# Nanobody substitutions against a Cunninghamellaceae WWE domain

The target is a WWE domain-containing protein from Cunninghamellaceae.

Target sequence: MANNAEWVYAMGSSWNRYDSSTIKQIEYLWMRNASGWIKSKSFHSDFIYIDTNDLSMTYGSYTYVIARRCA

Starting nanobody, numbered sequentially along the chain: EVQLQESGGGLVQAGGSLRLSCAASGRTSSIIVTGWFRQAPGKEREFVAEIRLRSGRTYYADSVKGRFTISRDNAKNTVYLQMNSLKPEDTAVYYCAALANSDGKTAYWGQGTQVTVSS

This is the structural model for those sequences.
Amino acid sequence: MANNAEWVYAMGSSWNRYDSSTIKQIEYLWMRNASGWIKSKSFHSDFIYIDTNDLSMTYGSYTYVIARRCA
Amino acid sequence: EVQLQESGGGLVQAGGSLRLSCAASGRTSSIIVTGWFRQAPGKEREFVAEIRLRSGRTYYADSVKGRFTISRDNAKNTVYLQMNSLKPEDTAVYYCAALANSDGKTAYWGQGTQVTVSS
Repeated sequence: MANNAEWVYAMGSSWNRYDSSTIKQIEYLWMRNASGWIKSKSFHSDFIYIDTNDLSMTYGSYTYVIARRCA
Repeated sequence: EVQLQESGGGLVQAGGSLRLSCAASGRTSSIIVTGWFRQAPGKEREFVAEIRLRSGRTYYADSVKGRFTISRDNAKNTVYLQMNSLKPEDTAVYYCAALANSDGKTAYWGQGTQVTVSS
């Protein structure tokens, strides 16, 4: 089984990869069927809310679709 | 559409206790999660605790587990952080945040309240 899953978020017409630390935090939530706030270097070391039930990320007033991909 | 106001910060001796309040106004029925965060000078903001408003389920950072308790009063639209056995390392500005879900999810942040723990 791949230990190199990656997480991406949709912005405009493209998918953007998170930094590796953020990917690990999202993967941790995903593996536990959990949602929560995480600190993300991809978002200026601010907190983002990851919802693994509907595969979304919320930052301020914006919600983005996220996806898990096996690398 | 949601406003958050923290209160209850102040100066307290090490080993003491303090209770913070996060009062929500506006479209408060849309709030699904409220949390507490803190930021010490020169450091990054860190997670402290959160509560799911419907279920009452709580989560805590390891550094505060056993000393801090998050709770809610849904009738008053207020979430509390009871801080016991305070240490100088707990000195920070404490922020509350809420995740609201209506026509999509939005995160709201309060302005912060200062907590200073003297040795």

All structures and all gains or losses in binding here are computed predictions, and none has been checked by experiment.

## 1. L99V + T106V

This pair of CDR3 substitutions ranks better than the starting nanobody and becomes the working design. Leu99 lies against the target's Tyr49 and Thr58, while the shorter Val99 keeps Tyr49 and trades Thr58 for Trp37. Val106 rests on target Ser61 as threonine did, with a methyl in place of the hydroxyl. A small hydrophobic group between two aromatic rings is a plausible gain, but neither substitution is tested alone.

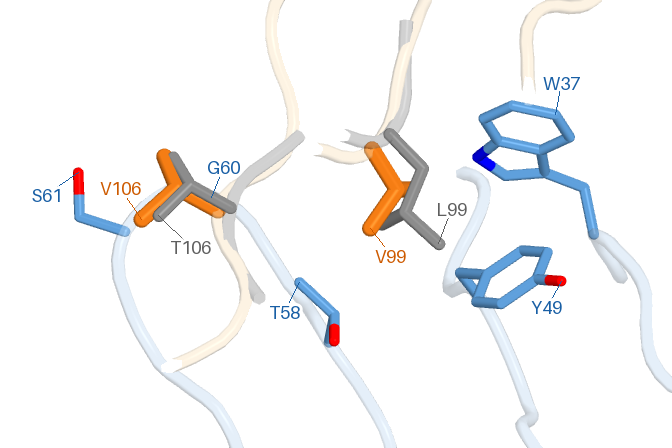
L99V + T106V near target Trp37, Tyr49, Thr58 and Ser61, with old side chains gray, new ones orange and target residues blue. Here and below, any dashes link polar atoms that lie close in one sampled model; the discussion ignores those that don't recur across predictions.

## 2. R52K

R52K is expected to be a stronger binder and is kept. In the working design, Arg52 of CDR2 only grazes the target's Ser35 and Tyr49, although it hydrogen-bonded to both at the start. Lysine restores a hydrogen bond to the Ser35 backbone, perhaps because its compact amino group is easier to place. That apparently outweighs a loosening of binder Lys105 against target Asp51, where the salt bridge survives.

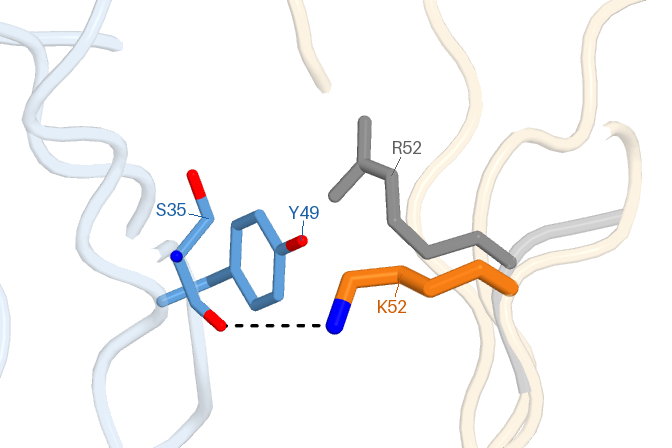
R52K beside target Ser35 and Tyr49.

## 3. K52I + V99W

This mutant comes out far behind in the prediction and is dropped. The model cannot place it reliably, so only the old contacts offer clues. Isoleucine has no side-chain donor for the bond to target Ser35, and tryptophan may be too large for valine's spot against target Trp37 and Tyr49. Either could be responsible.

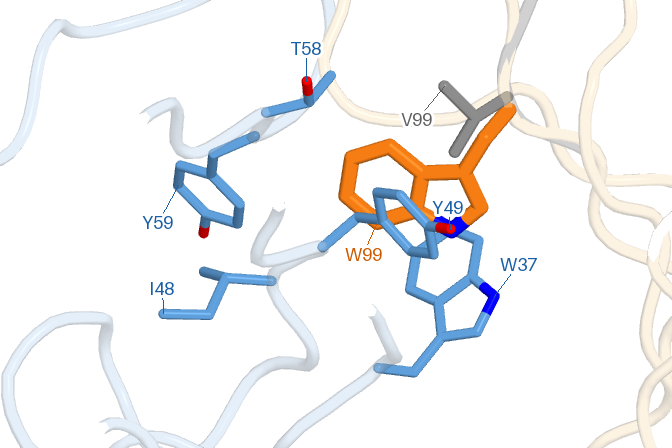
V99W laid onto the earlier design's pose, near target Trp37, Tyr49 and Thr58.

## 4. V106P

By the model, V106P is much less likely to bind, so valine stays. The contact with target Ser61 gives way to an uncertain binding mode. Proline restricts the backbone, and this position lies between binder Lys105 and Ala107, whose main chains hydrogen-bond to target Thr63 and Gly60. Distortion of that stretch is a reasonable guess.

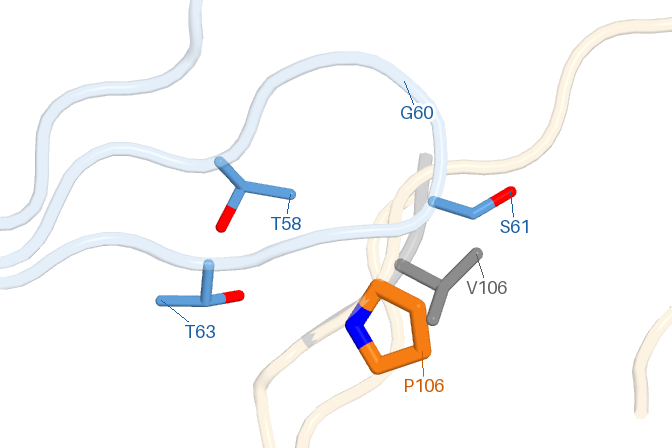
V106P with target Thr58, Gly60, Ser61 and Thr63.

## 5. A98I + K105R

These CDR3 substitutions rank worse and are set aside. Residue 98 only brushes target Trp37, whether alanine or isoleucine. Arg105 keeps lysine's salt bridges to target Asp51 and Asp54, its Thr58 contact and its backbone bond to Thr63. It also lies closer against Asp51, but loses the hydrogen bond to Ser56. That loss may matter, though the extra bulk at 98 could also be costly.

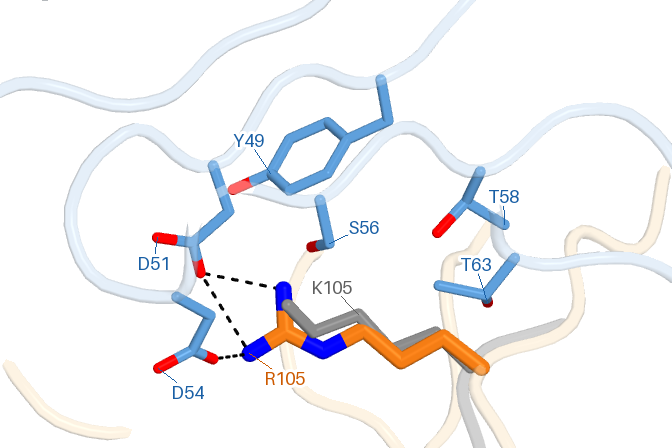
K105R among target Asp51, Asp54, Ser56, Thr58 and Thr63.

## 6. A107I

A107I comes out ahead in the prediction and is carried forward. Alanine at this CDR3 position offers just a main-chain hydrogen bond to target Gly60. Isoleucine keeps it and reaches Trp37 and Thr58 on the target's strands, probably covering nonpolar surface that a methyl leaves open. Binder Glu50 also gains a hydrogen bond to Trp37.

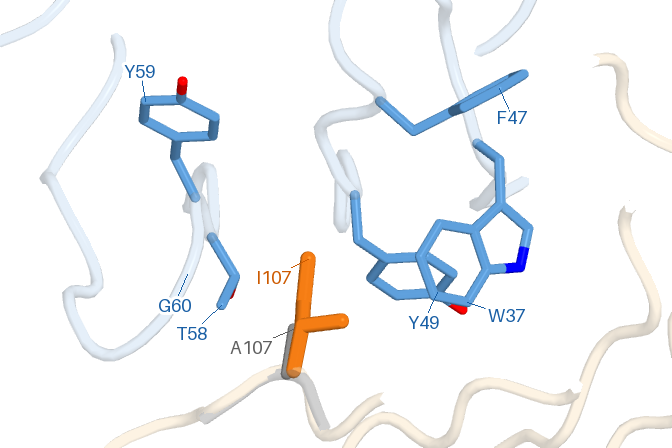
A107I with target Trp37, Thr58 and Gly60.

## 7. V33I + E50R + I107T

The triple mutant is far inferior by the score and is discarded. No dependable complex emerges. It enlarges CDR1's Val33, which sits against target Tyr49, and makes residue 107 smaller and more polar beside target Trp37 and Thr58. It also reverses the charge of CDR2's Glu50, removing an acceptor for the ring NH of Trp37. The blame cannot be divided among them.

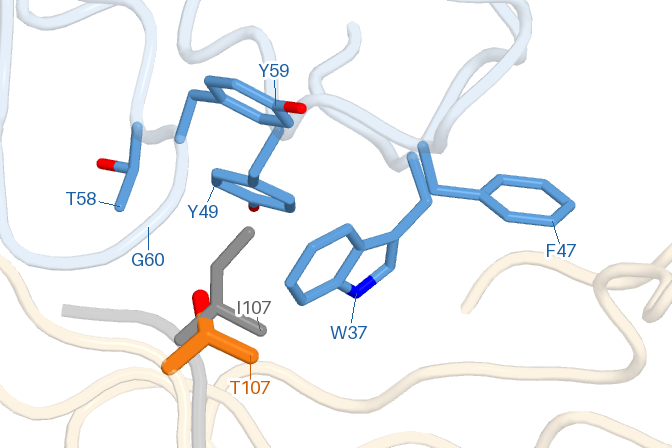
I107T near target Trp37, Thr58 and Gly60.

## 8. N101S + D103G

This mutant ranks about the same, and the working design is unchanged. Neither CDR3 position makes lasting contact with the target before or after, which probably explains why shortening both side chains and removing a charge matters so little.

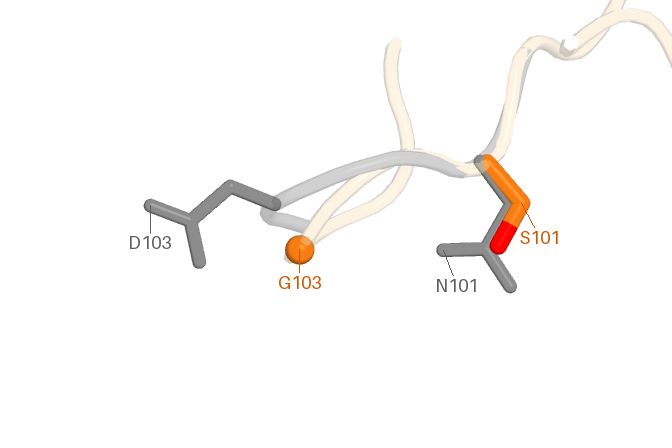
N101S + D103G, with no target residue close enough to be drawn.

## 9. V106N

V106N is expected to be a weaker binder and is not kept. Asparagine still touches target Ser61, so the contacts do not explain the drop. Its polar amide gains no hydrogen bond to the target, and it lacks the beta branching that may help valine hold the backbone extended.

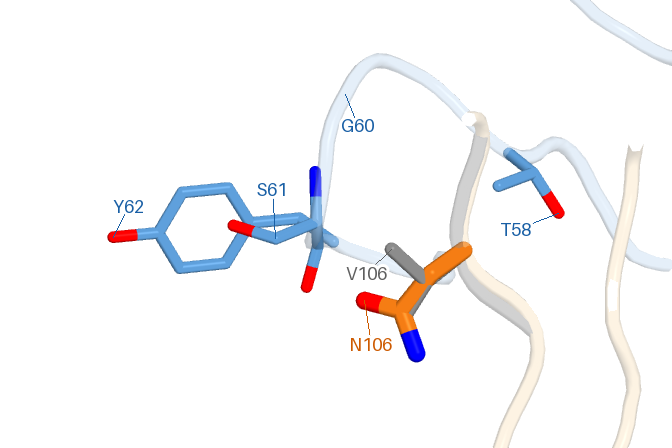
V106N beside target Gly60, Ser61 and Tyr62.

## 10. E50Y

E50Y ranks far worse, and glutamate stays. Tyrosine gives up the hydrogen bond to target Trp37, bonding instead to the Ser35 backbone and lying against Gly36 and Trp37. Binder Val33 gains contact with Trp37, but binder Phe47 and Ile107 lose theirs, and binder Trp109 comes off target Phe47. The bulky ring seems to win local contacts by unsettling the aromatic core.

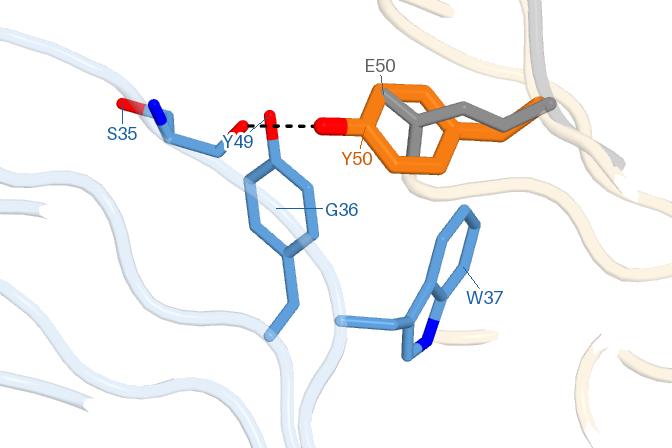
E50Y with target Ser35, Gly36 and Trp37.

## 11. V106L

The model finds V106L much less likely to bind, so it is dropped. Leucine touches target Ser61 just as valine does, leaving the large loss unexplained by contacts. Together with the proline and asparagine results, this suggests that position 106 needs a compact, beta-branched shape and that hydrophobicity alone is insufficient.

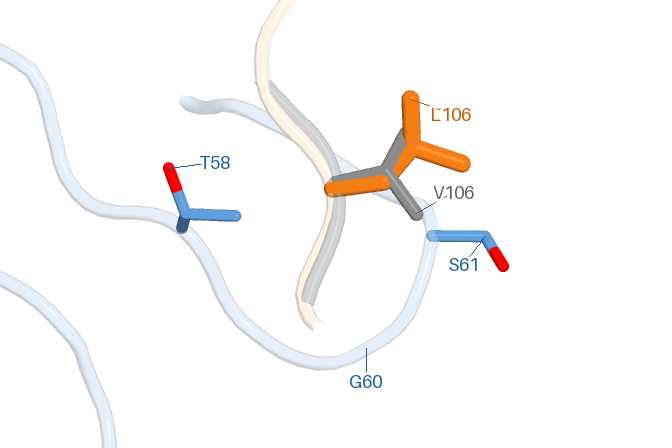
V106L near target Thr58, Gly60 and Ser61.

## 12. I107R

I107R falls far behind in the prediction and is discarded. Arginine retains the backbone bond to target Gly60 and contact with Trp37, but loses Thr58. Binder Trp109 again separates from target Phe47. A long, charged side chain appears to fit poorly where isoleucine covers a largely nonpolar patch.

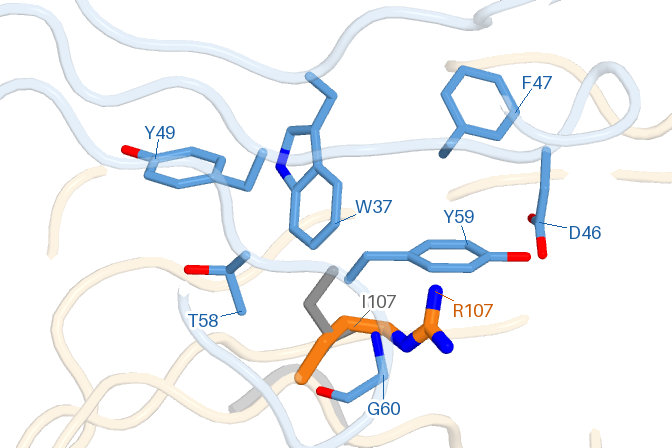
I107R among target Trp37, Phe47, Thr58 and Gly60.

## 13. E50D + L53I + G104T

This combination is superior by the score and becomes the working design. Asp50 preserves glutamate's hydrogen bond and contact with target Trp37, using a shorter side chain that may be cheaper to hold still. Residue 53 in CDR2 has no persistent target contact either way, and residue 104 in CDR3 only skims target Thr63 before and after. The contacts do not explain the gain, and no single substitution can be credited.

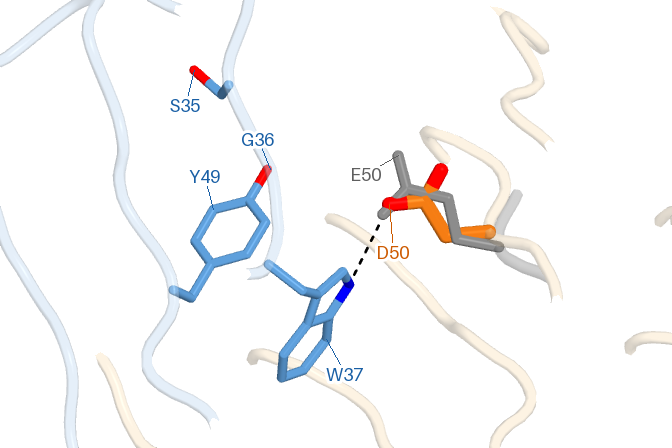
E50D beside target Ser35, Gly36, Trp37 and Tyr49.

## 14. V33T

V33T comes out level in the prediction, so valine is retained. Threonine has nearly the same shape and lies against target Tyr49 in the same way. This contact seems to tolerate a hydroxyl without benefiting from it.

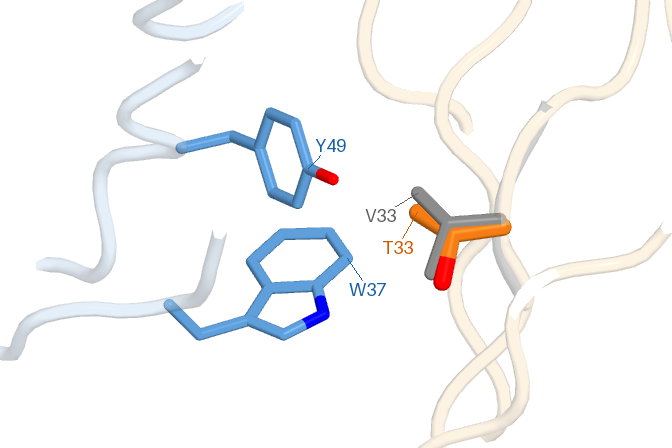
V33T with target Trp37 and Tyr49.

## 15. Y59F

Y59F ranks much the same and is not adopted. The binder's residue 59, in CDR2, has no stable target contact with either ring, so its hydroxyl probably contributes little.

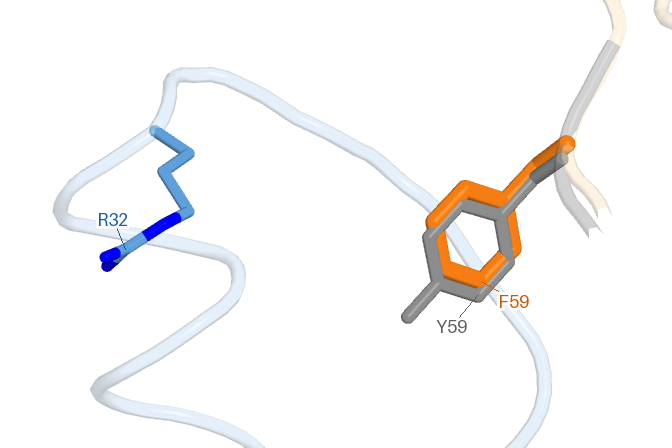
Y59F in the binder, with target Arg32.

## 16. T104H + K105S

This pair is expected to bind more weakly and is left out. His104 only brushes target Ser61 and Thr63, adding little to threonine's glancing contact with Thr63. Ser105 keeps the Thr58 contact and the backbone bond to Thr63, but loses the salt bridges to Asp51 and Asp54 and the hydrogen bond to Ser56. Those losses are the likeliest cause, although histidine's share is not isolated.

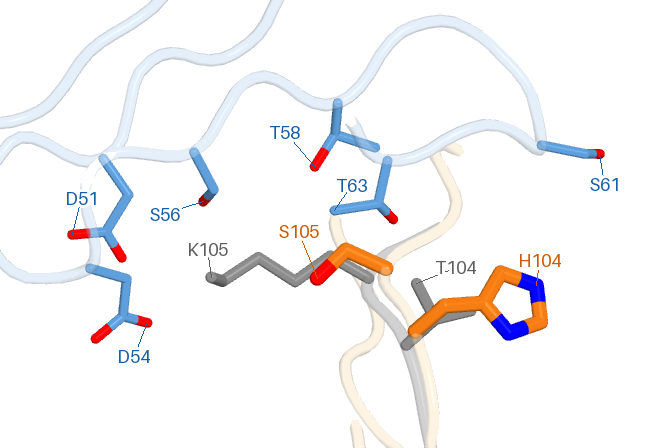
T104H + K105S near target Asp51, Asp54, Ser56, Ser61 and Thr63.

## What the predictions favor

The best design overall is mutant 13, which carries E50D + R52K + L53I + L99V + G104T + T106V + A107I. It ranks far better than the starting nanobody, and its interface is modelled with confidence.

Final sequence: EVQLQESGGGLVQAGGSLRLSCAASGRTSSIIVTGWFRQAPGKEREFVADIKIRSGRTYYADSVKGRFTISRDNAKNTVYLQMNSLKPEDTAVYYCAAVANSDTKVIYWGQGTQVTVSS

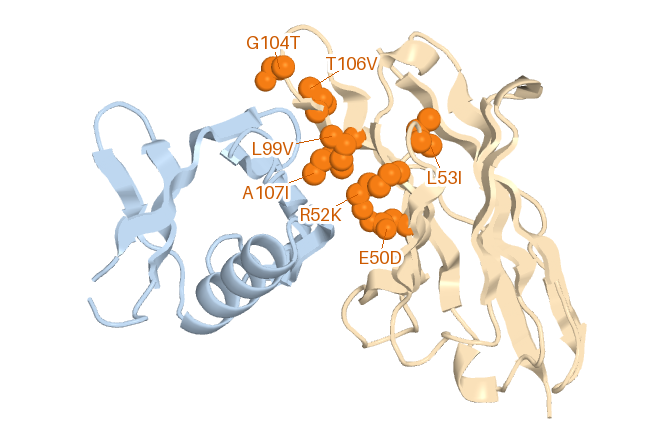
The whole final complex, with the target pale blue, the binder pale orange and side chains that differ from the start as orange spheres.

The predictions favor hydrophobic cover for the target's aromatic strand residues. The binder's framework Phe37 and Phe47 meet target Trp37 and Phe47, and its Trp109 also rests on target Phe47. Modest aliphatic side chains complete the patch: Val99 against Trp37 and Tyr49, Ile107 against Trp37 and Thr58, and valine or threonine at 33 against Tyr49.

Around that core, the model favors an acidic binder residue at 50 for target Trp37, lysine at 52 for the Ser35 backbone, and lysine at 105 for Asp51, Asp54 and Ser56. Framework Glu44 and Arg45, never varied, hold target Lys39 by a salt bridge and a backbone bond. Valine suits binder position 106, between the main-chain bonds to target Thr63 and Gly60.

The substitutions to avoid, by these predictions, are tyrosine at 50, arginine at 107, and proline, leucine or asparagine at 106. Tryptophan at 99, arginine at 50 and replacements for Lys52 or Lys105 are also suspect, though that evidence comes largely from combined mutants.